Interviewer: The target is a polymerase beta nucleotidyltransferase domain-containing protein from unclassified Spirochaetota: MDKILIDISKIIQRILSNNKVPLNKIILFGSRAKGTNFYNSDFDLLLMIEIKLNRTQKAVLAKKIRNELADLYLKNRITSGTDIIIRTPAEAEEFRSLAFSVTAQALKEGKVIWPLK

The starting nanobody, numbered sequentially along its chain, is: QVQLVETGGGLVQAGGSLRLSCAASGNITSNYNMGWFRQAPGKQRELVAAIMAGGSTIYADSVKGRFTISRDNTKGSVYLQMNSLKPEDTAVYYCAAEYVGDDGPGGPYWGRGTQVTVSS

The two are predicted to dock like this:
């Protein structure tokens, strides 16, 4: 797995741990998961978490992650952005019947970047 | 909370056209994937068309070339232009949406449906 994905995963794990949010898994989806990406394509991430968060809590968490990833990207000369979706497994399951859902596509075709194996 | 309301359904003769509209409560202009499903009596609900937040579109094979999905970002409305209608297009048409921003739960949201009946 690419070193940048390992570093992204470690940052997300630390932020969620510091905020007492149990992390289930991190799923990469979109063009990078399919191998159809450009060098500057966004990193599309689904974070599966074990507790329910409200909209404000998710927004705060996503902002913290995005800010630290921006620093990582600068150090690595990466111009990409990051798109983050946060779901519990129960929330994510509600989207499986919605055929155009990116949450459903991430579950079906995404690559789990954490935990490894 | 997003509420979706479909309008524009009705009775039309085969070969005719209809335009369905999906209005959302609030102004939902970005970070939403939106689309149309349909369900005929005794059949499963099926995807008809979707327009993704980034602007790309998806069509069922059975409607390609006849139906066009579009979005008015200023009104937060999604439209389905249905041309060359066939009796097989008879169904209840549902609008659906998924919020894909990074700041919270976002759906799935479903409308109540609007009936489209195509007579031969």
């Amino acid at each position: 797995m690419d070193k940048i994905l390992i570093d992204i995963s470690k940052i997300i794990q630390r932020i969620l741990s510091n905020n007492k949010v149990p992390l289930n898994k991190i799923i990469l989806f979109g063009s990078r998961a399919k191998g159809t990406n450009f060098y500057n394509s966004d990193f599309d991430l689904l974070l599966m978490i074990e507790i329910k968060l409200n909209r404000t809590q998710k927004a705060v968490l996503a902002k913290k992650i995005r800010n630290e990833l921006a620093d990582l990207y600068l150090k690595n000369r990466i111009t990409s952005g990051t798109d983050i979706i946060i779901r519990t497994p129960a929330e994510a399951e509600e989207f499986r019947s919605l055929a155009f859902s990116v949450t459903a596509q991430a579950l079906k075709e995404g690559k789990v970047i954490w935990p490894l194996k | 909370q997003v509420q979706l309301v479909e309008t524009g359904g009705g009775l039309v003769q085969a070969g005719g056209s209809l335009r369905l509209s999906c209005a959302a409560s609030g102004n939902i202009t970005s970070n939403y994937n939106m689309g149309w499903f349909r369900q005929a009596p005794g059949k499963q609900r099926e995807l008809v068309a979707a327009i993704m937040a980034g602007g790309s579109t998806i069509y069922a094979d059975s409607v390609k070339g006849r139906f066009t999905i579009s979005r008015d970002n200023t009104k937060g409305s999604v439209y389905l232009q249905m041309n060359s209608l066939k009796p097989e297009d008879t169904a209840v048409y549902y609008c659906a949406a998924e919020y894909v921003g990074d700041d919270g739960p976002g759906g799935p949201y479903w409308g109540r449906g609007t009936q489209v009946t195509v007579s031969s």

Designer: Every structure and binding outcome we discuss is a computational prediction rather than a measurement.

Interviewer: Does the combination of N33K, D102F and G104R compromise binding relative to the starting nanobody?

Designer: Yes, it is predicted to, so the start remains our reference, the best design so far. The swaps add positive charge to the binder's CDR1 and CDR3 loops and trade an acid in CDR3 for an aromatic ring. Neither design has a reliable placement on the target, and no single swap can be blamed.

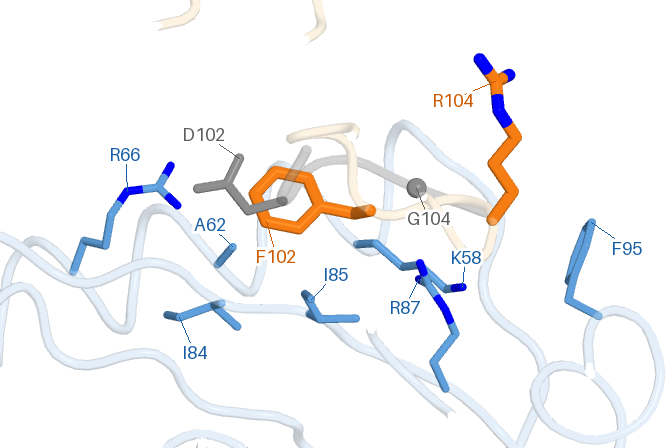
D102F and G104R, with old side chains in gray, new ones in orange, and target residues including Lys58, Arg66, Ile85 and Arg87 in blue. In every panel, a dashed line is a polar contact in that particular model; some don't hold up in repeat predictions, and the text doesn't count them.

Interviewer: What effect does G107I have on affinity?

Designer: Predicted affinity decreases, and Gly107 stays. A branched side chain restricts a backbone far more than glycine does, which may disturb CDR3, but there are no dependable contacts to support that idea.

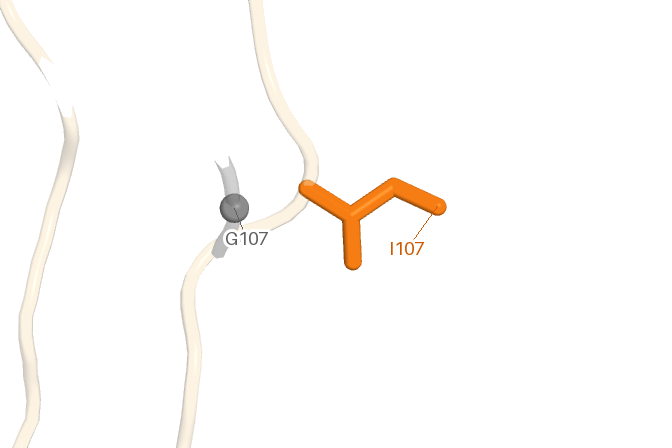
G107I, with the old binder laid onto the new pose and no target residue near enough to draw.

Interviewer: Would you expect P108I to loosen the binder's hold?

Designer: Yes, the modelled hold loosens, so the swap is dropped. Isoleucine keeps this CDR3 position hydrophobic but lacks the ring that constrains proline's backbone. Where either version sits on the target is uncertain.

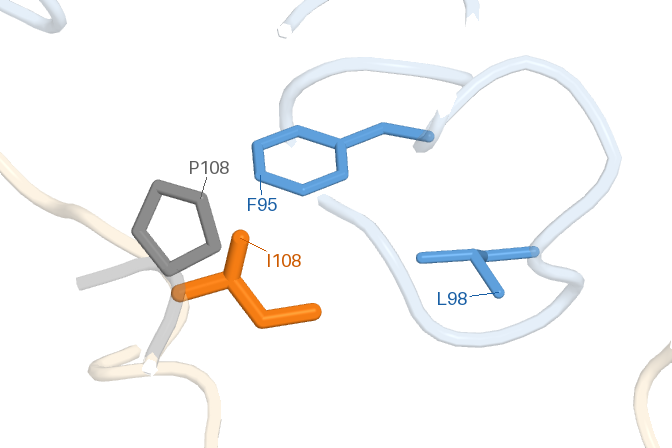
P108I near target Phe95 and Leu98, with the old binder overlaid on the new pose.

Interviewer: How does a candidate with N33P, E98R and G106R bind compared with the reference?

Designer: It is predicted to bind more weakly and is set aside. CDR1 receives a rigid proline, while CDR3 loses an acid and gains two arginines. With no trustworthy pose, I cannot separate loop shape from charge.

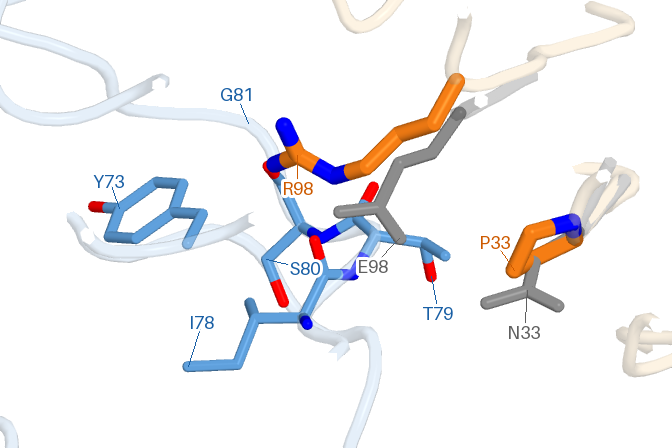
E98R and N33P with target Tyr73, Ile78, Thr79 and Ser80, the old binder superimposed on the new pose.

Interviewer: Does N33R alone compromise binding?

Designer: Yes, according to the prediction, so the binder keeps Asn33. A long, charged side chain fares worse than a short, neutral amide at this CDR1 position, though the uncertain poses don't say why.

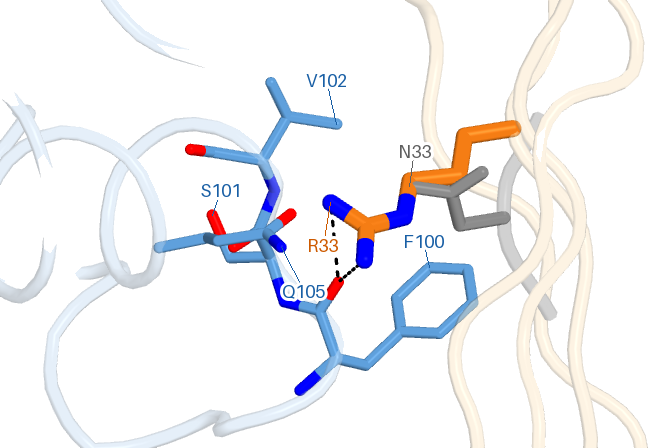
N33R with target Phe100, Ser101, Val102 and Gln105.

Interviewer: Evaluate the effect of G35S on affinity.

Designer: Computed affinity falls, and Gly35 is retained. Serine adds a small polar side chain at the end of CDR1, where room may be limited, but neither version docks convincingly.

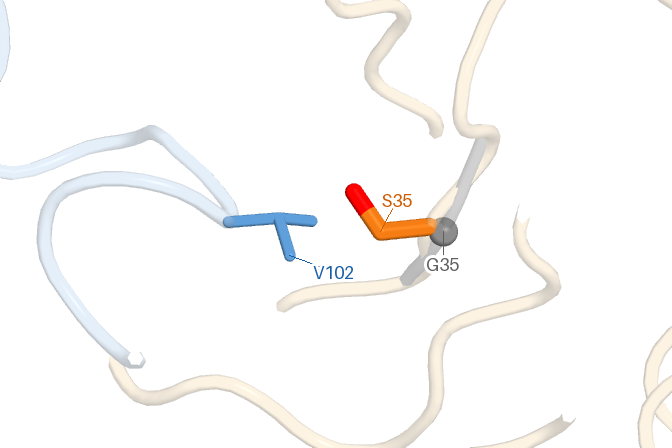
G35S and target Val102, with the old binder laid onto the new pose.

Interviewer: Would G104S loosen the hold on the target?

Designer: Yes, it is expected to, and the reference stands. Serine offers a hydroxyl at the cost of some flexibility in CDR3. The binding geometry remains unresolved, so contacts cannot explain the loss.

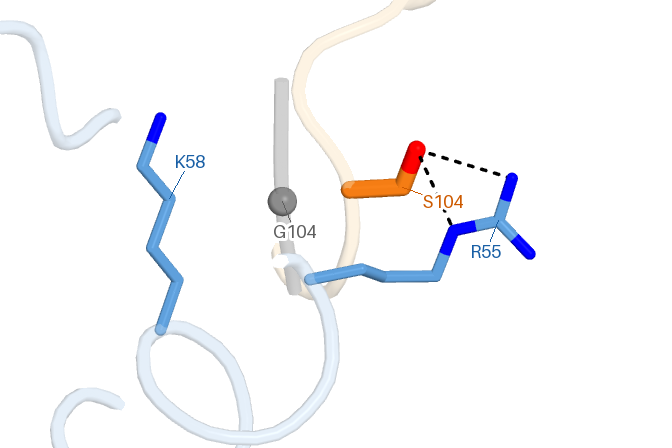
G104S with target Arg55 and Lys58.

Interviewer: Describe how the P108A candidate binds compared with the reference.

Designer: It binds more weakly in the prediction and is not kept. Alanine is smaller than proline and leaves the backbone freer, and the binder still finds no well-defined position.

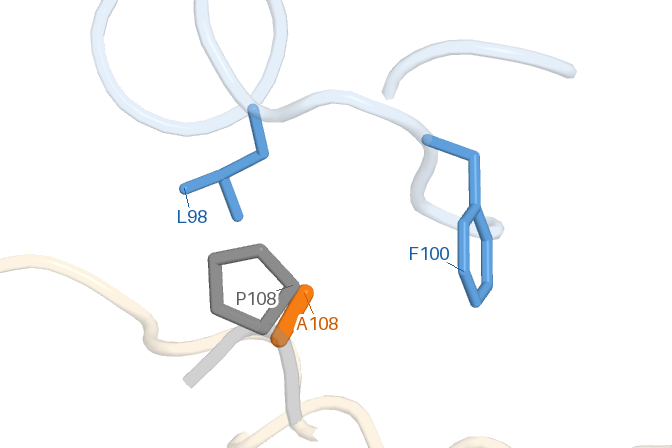
P108A near target Leu98 and Phe100, with the old binder overlaid on the new pose.

Interviewer: Does P108S compromise binding?

Designer: Yes, predicted binding suffers, and Pro108 stays. Bulky, small and polar replacements all lose here, which suggests that proline's ring helps shape CDR3. That inference comes from the pattern, since the poses are unreliable.

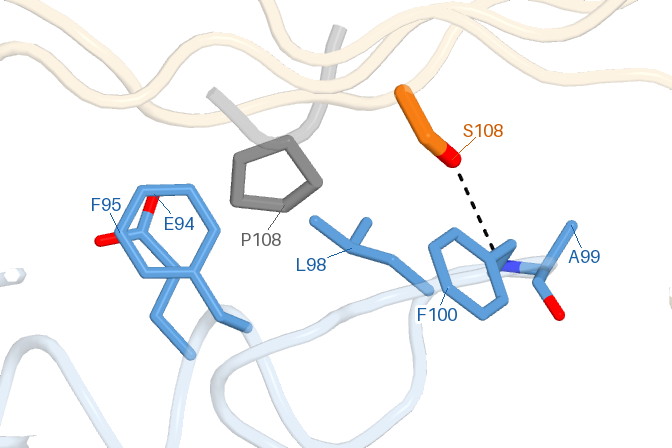
P108S with target Glu94, Phe95, Leu98, Ala99 and Phe100.

Interviewer: How does I58Y affect affinity?

Designer: Modelled affinity decreases, so the start is still the reference. Tyrosine brings an aromatic ring and a hydroxyl to CDR2, but there is no credible interface from which to read a cause.

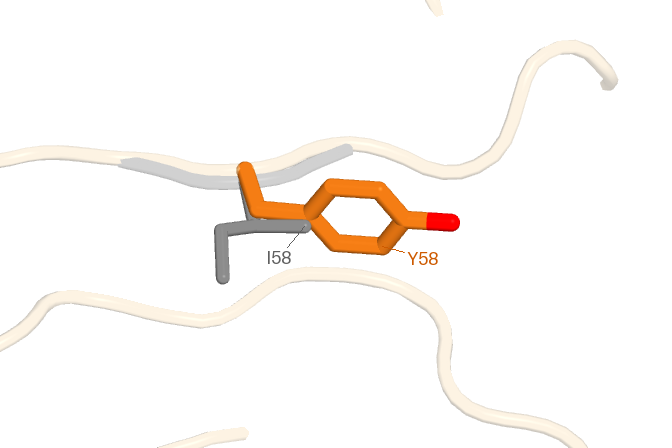
I58Y, with the old binder superimposed on the new pose and no target residue within drawing distance.

Interviewer: Would you expect P105S to loosen the hold?

Designer: No, it is predicted to tighten it, and this candidate becomes the reference. The binder now has a credible placement, with its Ser105 in CDR3 just grazing target Arg55, Lys58 and Arg87. Such light contact hardly explains the gain. Removing proline frees the backbone and restores an amide hydrogen, which may let the loop settle against this basic patch.

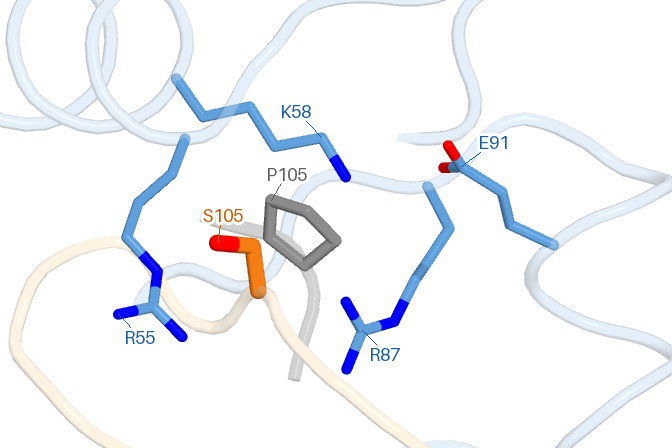
P105S with target Arg55, Lys58, Arg87 and Glu91.

Interviewer: How does a candidate carrying A97I, D103W and P108L compare with that reference?

Designer: It is predicted to bind far more weakly, and all three swaps are discarded. In the reference, binder Ala97 brushes target Leu98 and Phe100, and binder Pro108 rests on target Glu94 and Phe95. Binder Asp103 lies against target Arg55, Lys58 and Ala59, forming a salt bridge with the arginine.

After the swaps, the pose becomes uncertain again. Each adds bulk to CDR3, so crowding is plausible, as is a cost from losing the salt bridge or the proline. Their shares cannot be separated.

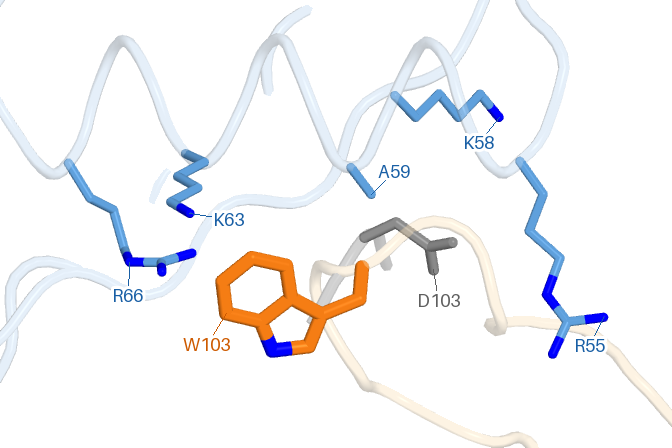
D103W with target Arg55, Lys58, Ala59, Lys63 and Arg66.

Interviewer: Does D103G compromise binding relative to the reference?

Designer: No, it is a predicted improvement and is carried forward. The binder gives up the aspartate's packing and its salt bridge to target Arg55. In exchange, the backbone of Gly103 hydrogen-bonds to the backbone of target Ile84 and Ile86, which lie in a strand. Having no side chain probably lets glycine approach closely and adopt the angles this pairing needs, and here that seems worth more than the salt bridge.

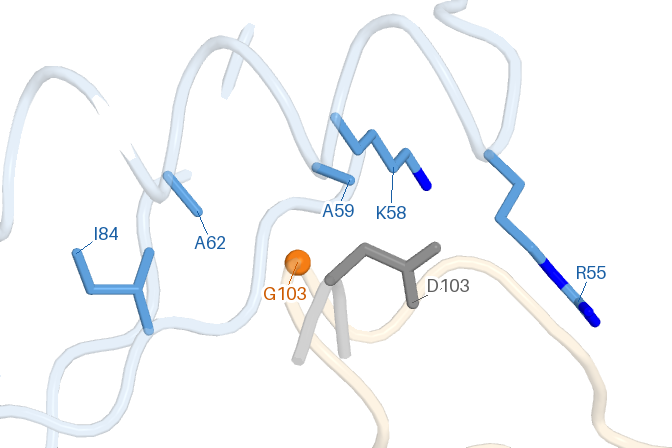
D103G with target Arg55, Lys58, Ala59, Ala62 and Ile84.

Interviewer: Evaluate the combined effect of M34I, G54N and S105D on affinity.

Designer: Predicted affinity increases greatly, making this the new reference. Beforehand, binder Ser105 sits against target Arg55 and Lys58. Asp105 still lies against Arg55, adds a salt bridge to it, and uses its backbone to hydrogen-bond with target Lys58 and Arg87. A carboxylate is a natural partner for that positive cluster.

Binder position 34 in CDR1 only skims target Phe100 with either side chain, and position 54 in CDR2 makes no lasting contact before or after. Elsewhere, binder Phe37 loses its contact with target Ala99. The visible gains are at position 105, but this candidate alone cannot assign the improvement to one swap.

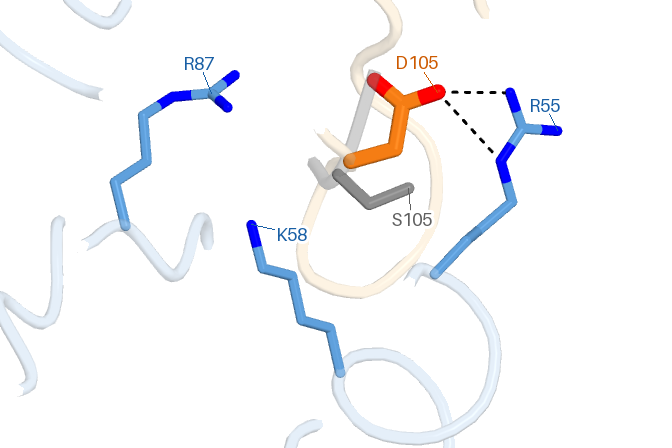
S105D with target Arg55, Lys58 and Arg87.

Interviewer: Would you expect Y99A to loosen this binder's hold?

Designer: Yes, the computed hold loosens sharply, so Tyr99 stays. This CDR3 tyrosine lies against target Arg55, whereas alanine manages only a glancing contact with target Arg87. Other interactions disappear too: binder Tyr32's hydrogen bond to target Arg55, binder Glu98's salt bridge to target Arg87, and binder Val100's packing against target Ile85.

A new hydrogen bond from the backbone of binder Gly104 to target Arg87 does not compensate. I infer that the ring both offers Arg55 a broad surface and helps position neighbouring binder residues.

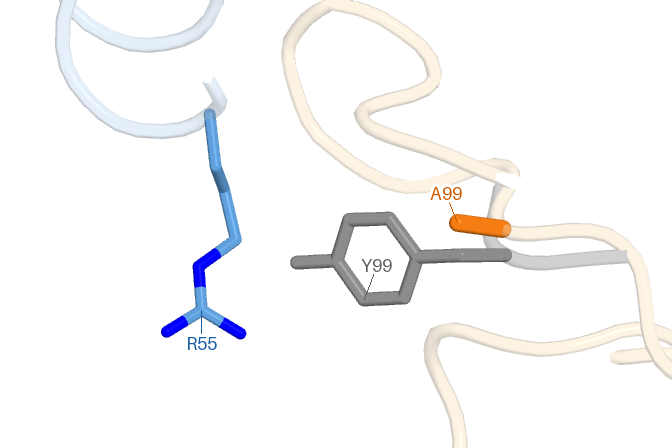
Y99A with target Arg55.

Interviewer: Describe how P108A binds when it is made on the current reference.

Designer: It binds more weakly than the reference in the model, so proline is retained. Binder Pro108 rests on target Glu94 and Phe95. Alanine keeps those contacts, reaches target Leu98 and adds a backbone hydrogen bond to Glu94. Binder Ile58 and Ala96 also gain packing, against target Phe100 and Leu98 respectively.

The contacts therefore don't explain the loss. Proline's rigidity may matter more than the added interactions, which would fit the earlier replacements at this position.

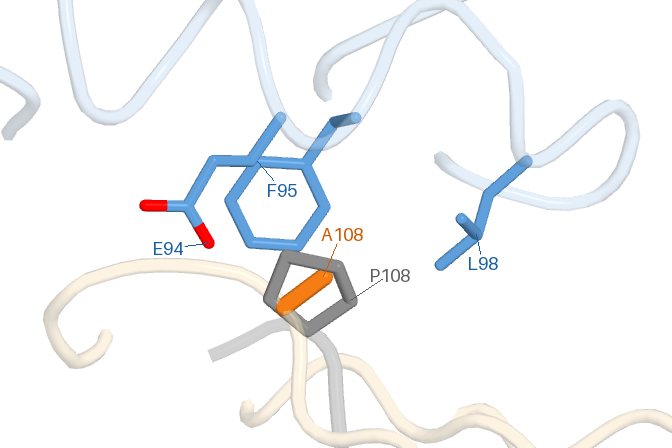
P108A with target Glu94, Phe95 and Leu98.

Interviewer: Does Y99R compromise binding?

Designer: Yes, it is predicted to compromise it severely, and the reference is unchanged. Where the tyrosine lies against target Arg55, binder Arg99 brings a like charge close. Binder Tyr32 loses its hydrogen bond to Arg55, and binder Glu98 loses its salt bridge to target Arg87 and its hydrogen bond to the backbone of target Thr103.

In return, binder Glu98 meets target Leu98, the backbone of binder Gly104 bonds to target Arg87, and binder Asp105 bonds to the backbone of target Arg55, but these gains fall short. Repulsion probably contributes, yet neutral alanine also fares badly, so the missing tyrosine is the likelier common cause.

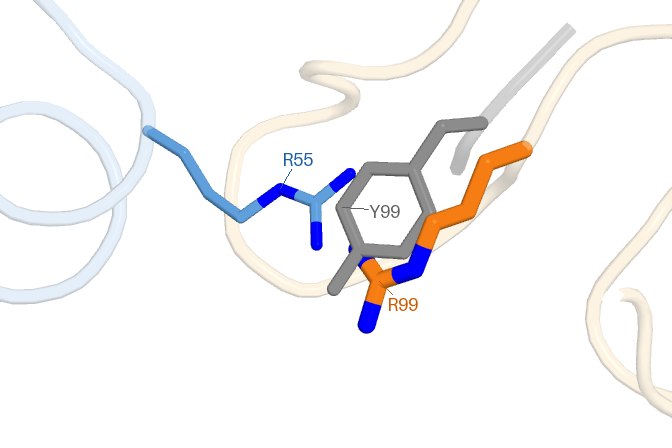
Y99R with target Arg55.

Interviewer: What does D105V do to affinity?

Designer: Predicted affinity drops steeply, so Asp105 stays. Valine still touches target Arg55, but the salt bridge is gone, along with the backbone hydrogen bonds to target Lys58 and Arg87. Binder Glu98 also loses its salt bridge to Arg87, while binder Val100 and Asp102 stop packing against target Ile85 and Ala59 respectively. A new backbone hydrogen bond from binder Tyr99 to Arg87 is not enough.

This swap isolates position 105, and it supports the idea that aspartate anchors the loop to the basic patch in a way a nonpolar side chain of similar size cannot.

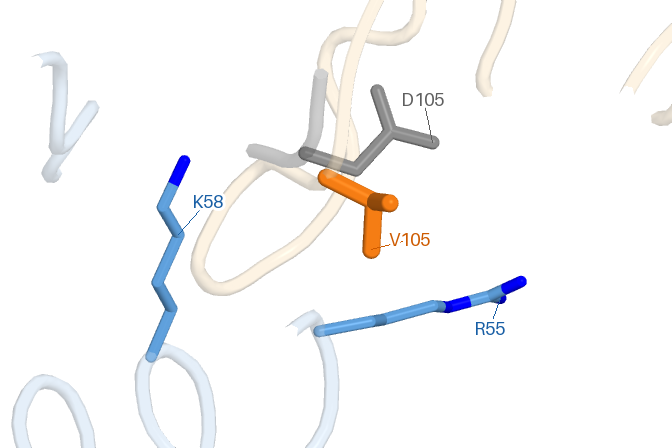
D105V with target Arg55 and Lys58.

Interviewer: Which design comes out best overall?

Designer: The one carrying M34I, G54N, D103G and P105D, the last reached by way of serine. It has a confidently modelled interface and is predicted to bind far better than the start. Its sequence is: QVQLVETGGGLVQAGGSLRLSCAASGNITSNYNIGWFRQAPGKQRELVAAIMANGSTIYADSVKGRFTISRDNTKGSVYLQMNSLKPEDTAVYYCAAEYVGDGGDGGPYWGRGTQVTVSS

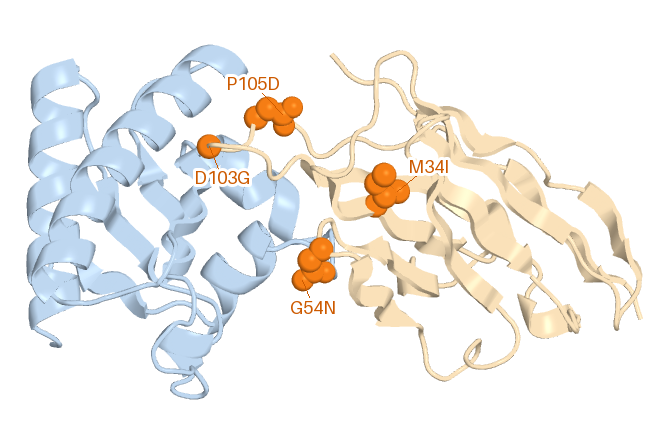
The whole final complex, with the target in pale blue, the binder in pale orange, and side chains that differ from the start as orange spheres.

Interviewer: What does this target want from a binder?

Designer: The predictions favor a CDR3 with precisely placed acids. Binder Asp105 pairs with target Arg55, binder Asp102 with target Arg66, and binder Glu98 with target Arg87. Glu98 also hydrogen-bonds to target Ser101, Thr103 and the backbone of Val102. Among these acids, only Asp105 is tested by a single swap. Charge is not favored everywhere, because at binder position 103 glycine does better than aspartate, pairing with the target strand at Ile84 and Ile86.

They also favor tyrosine at binder position 99, against target Arg55, and proline at 108, against target Glu94 and Phe95. Binder Tyr32 adds a hydrogen bond to Arg55, and binder Val100 covers target Ile85. The target's hydrophobic loop of Leu98, Ala99 and Phe100 is met by a mostly nonpolar binder surface of Phe37, Leu47, Ala50, Met52 and Trp110, together with Asn33.

The predictions argue against a small or positive residue at binder position 99, valine in place of Asp105, and replacing Pro108. Every candidate that adds lysine or arginine also loses, as does the one that enlarges several CDR3 side chains together, although combined swaps leave the individual causes open.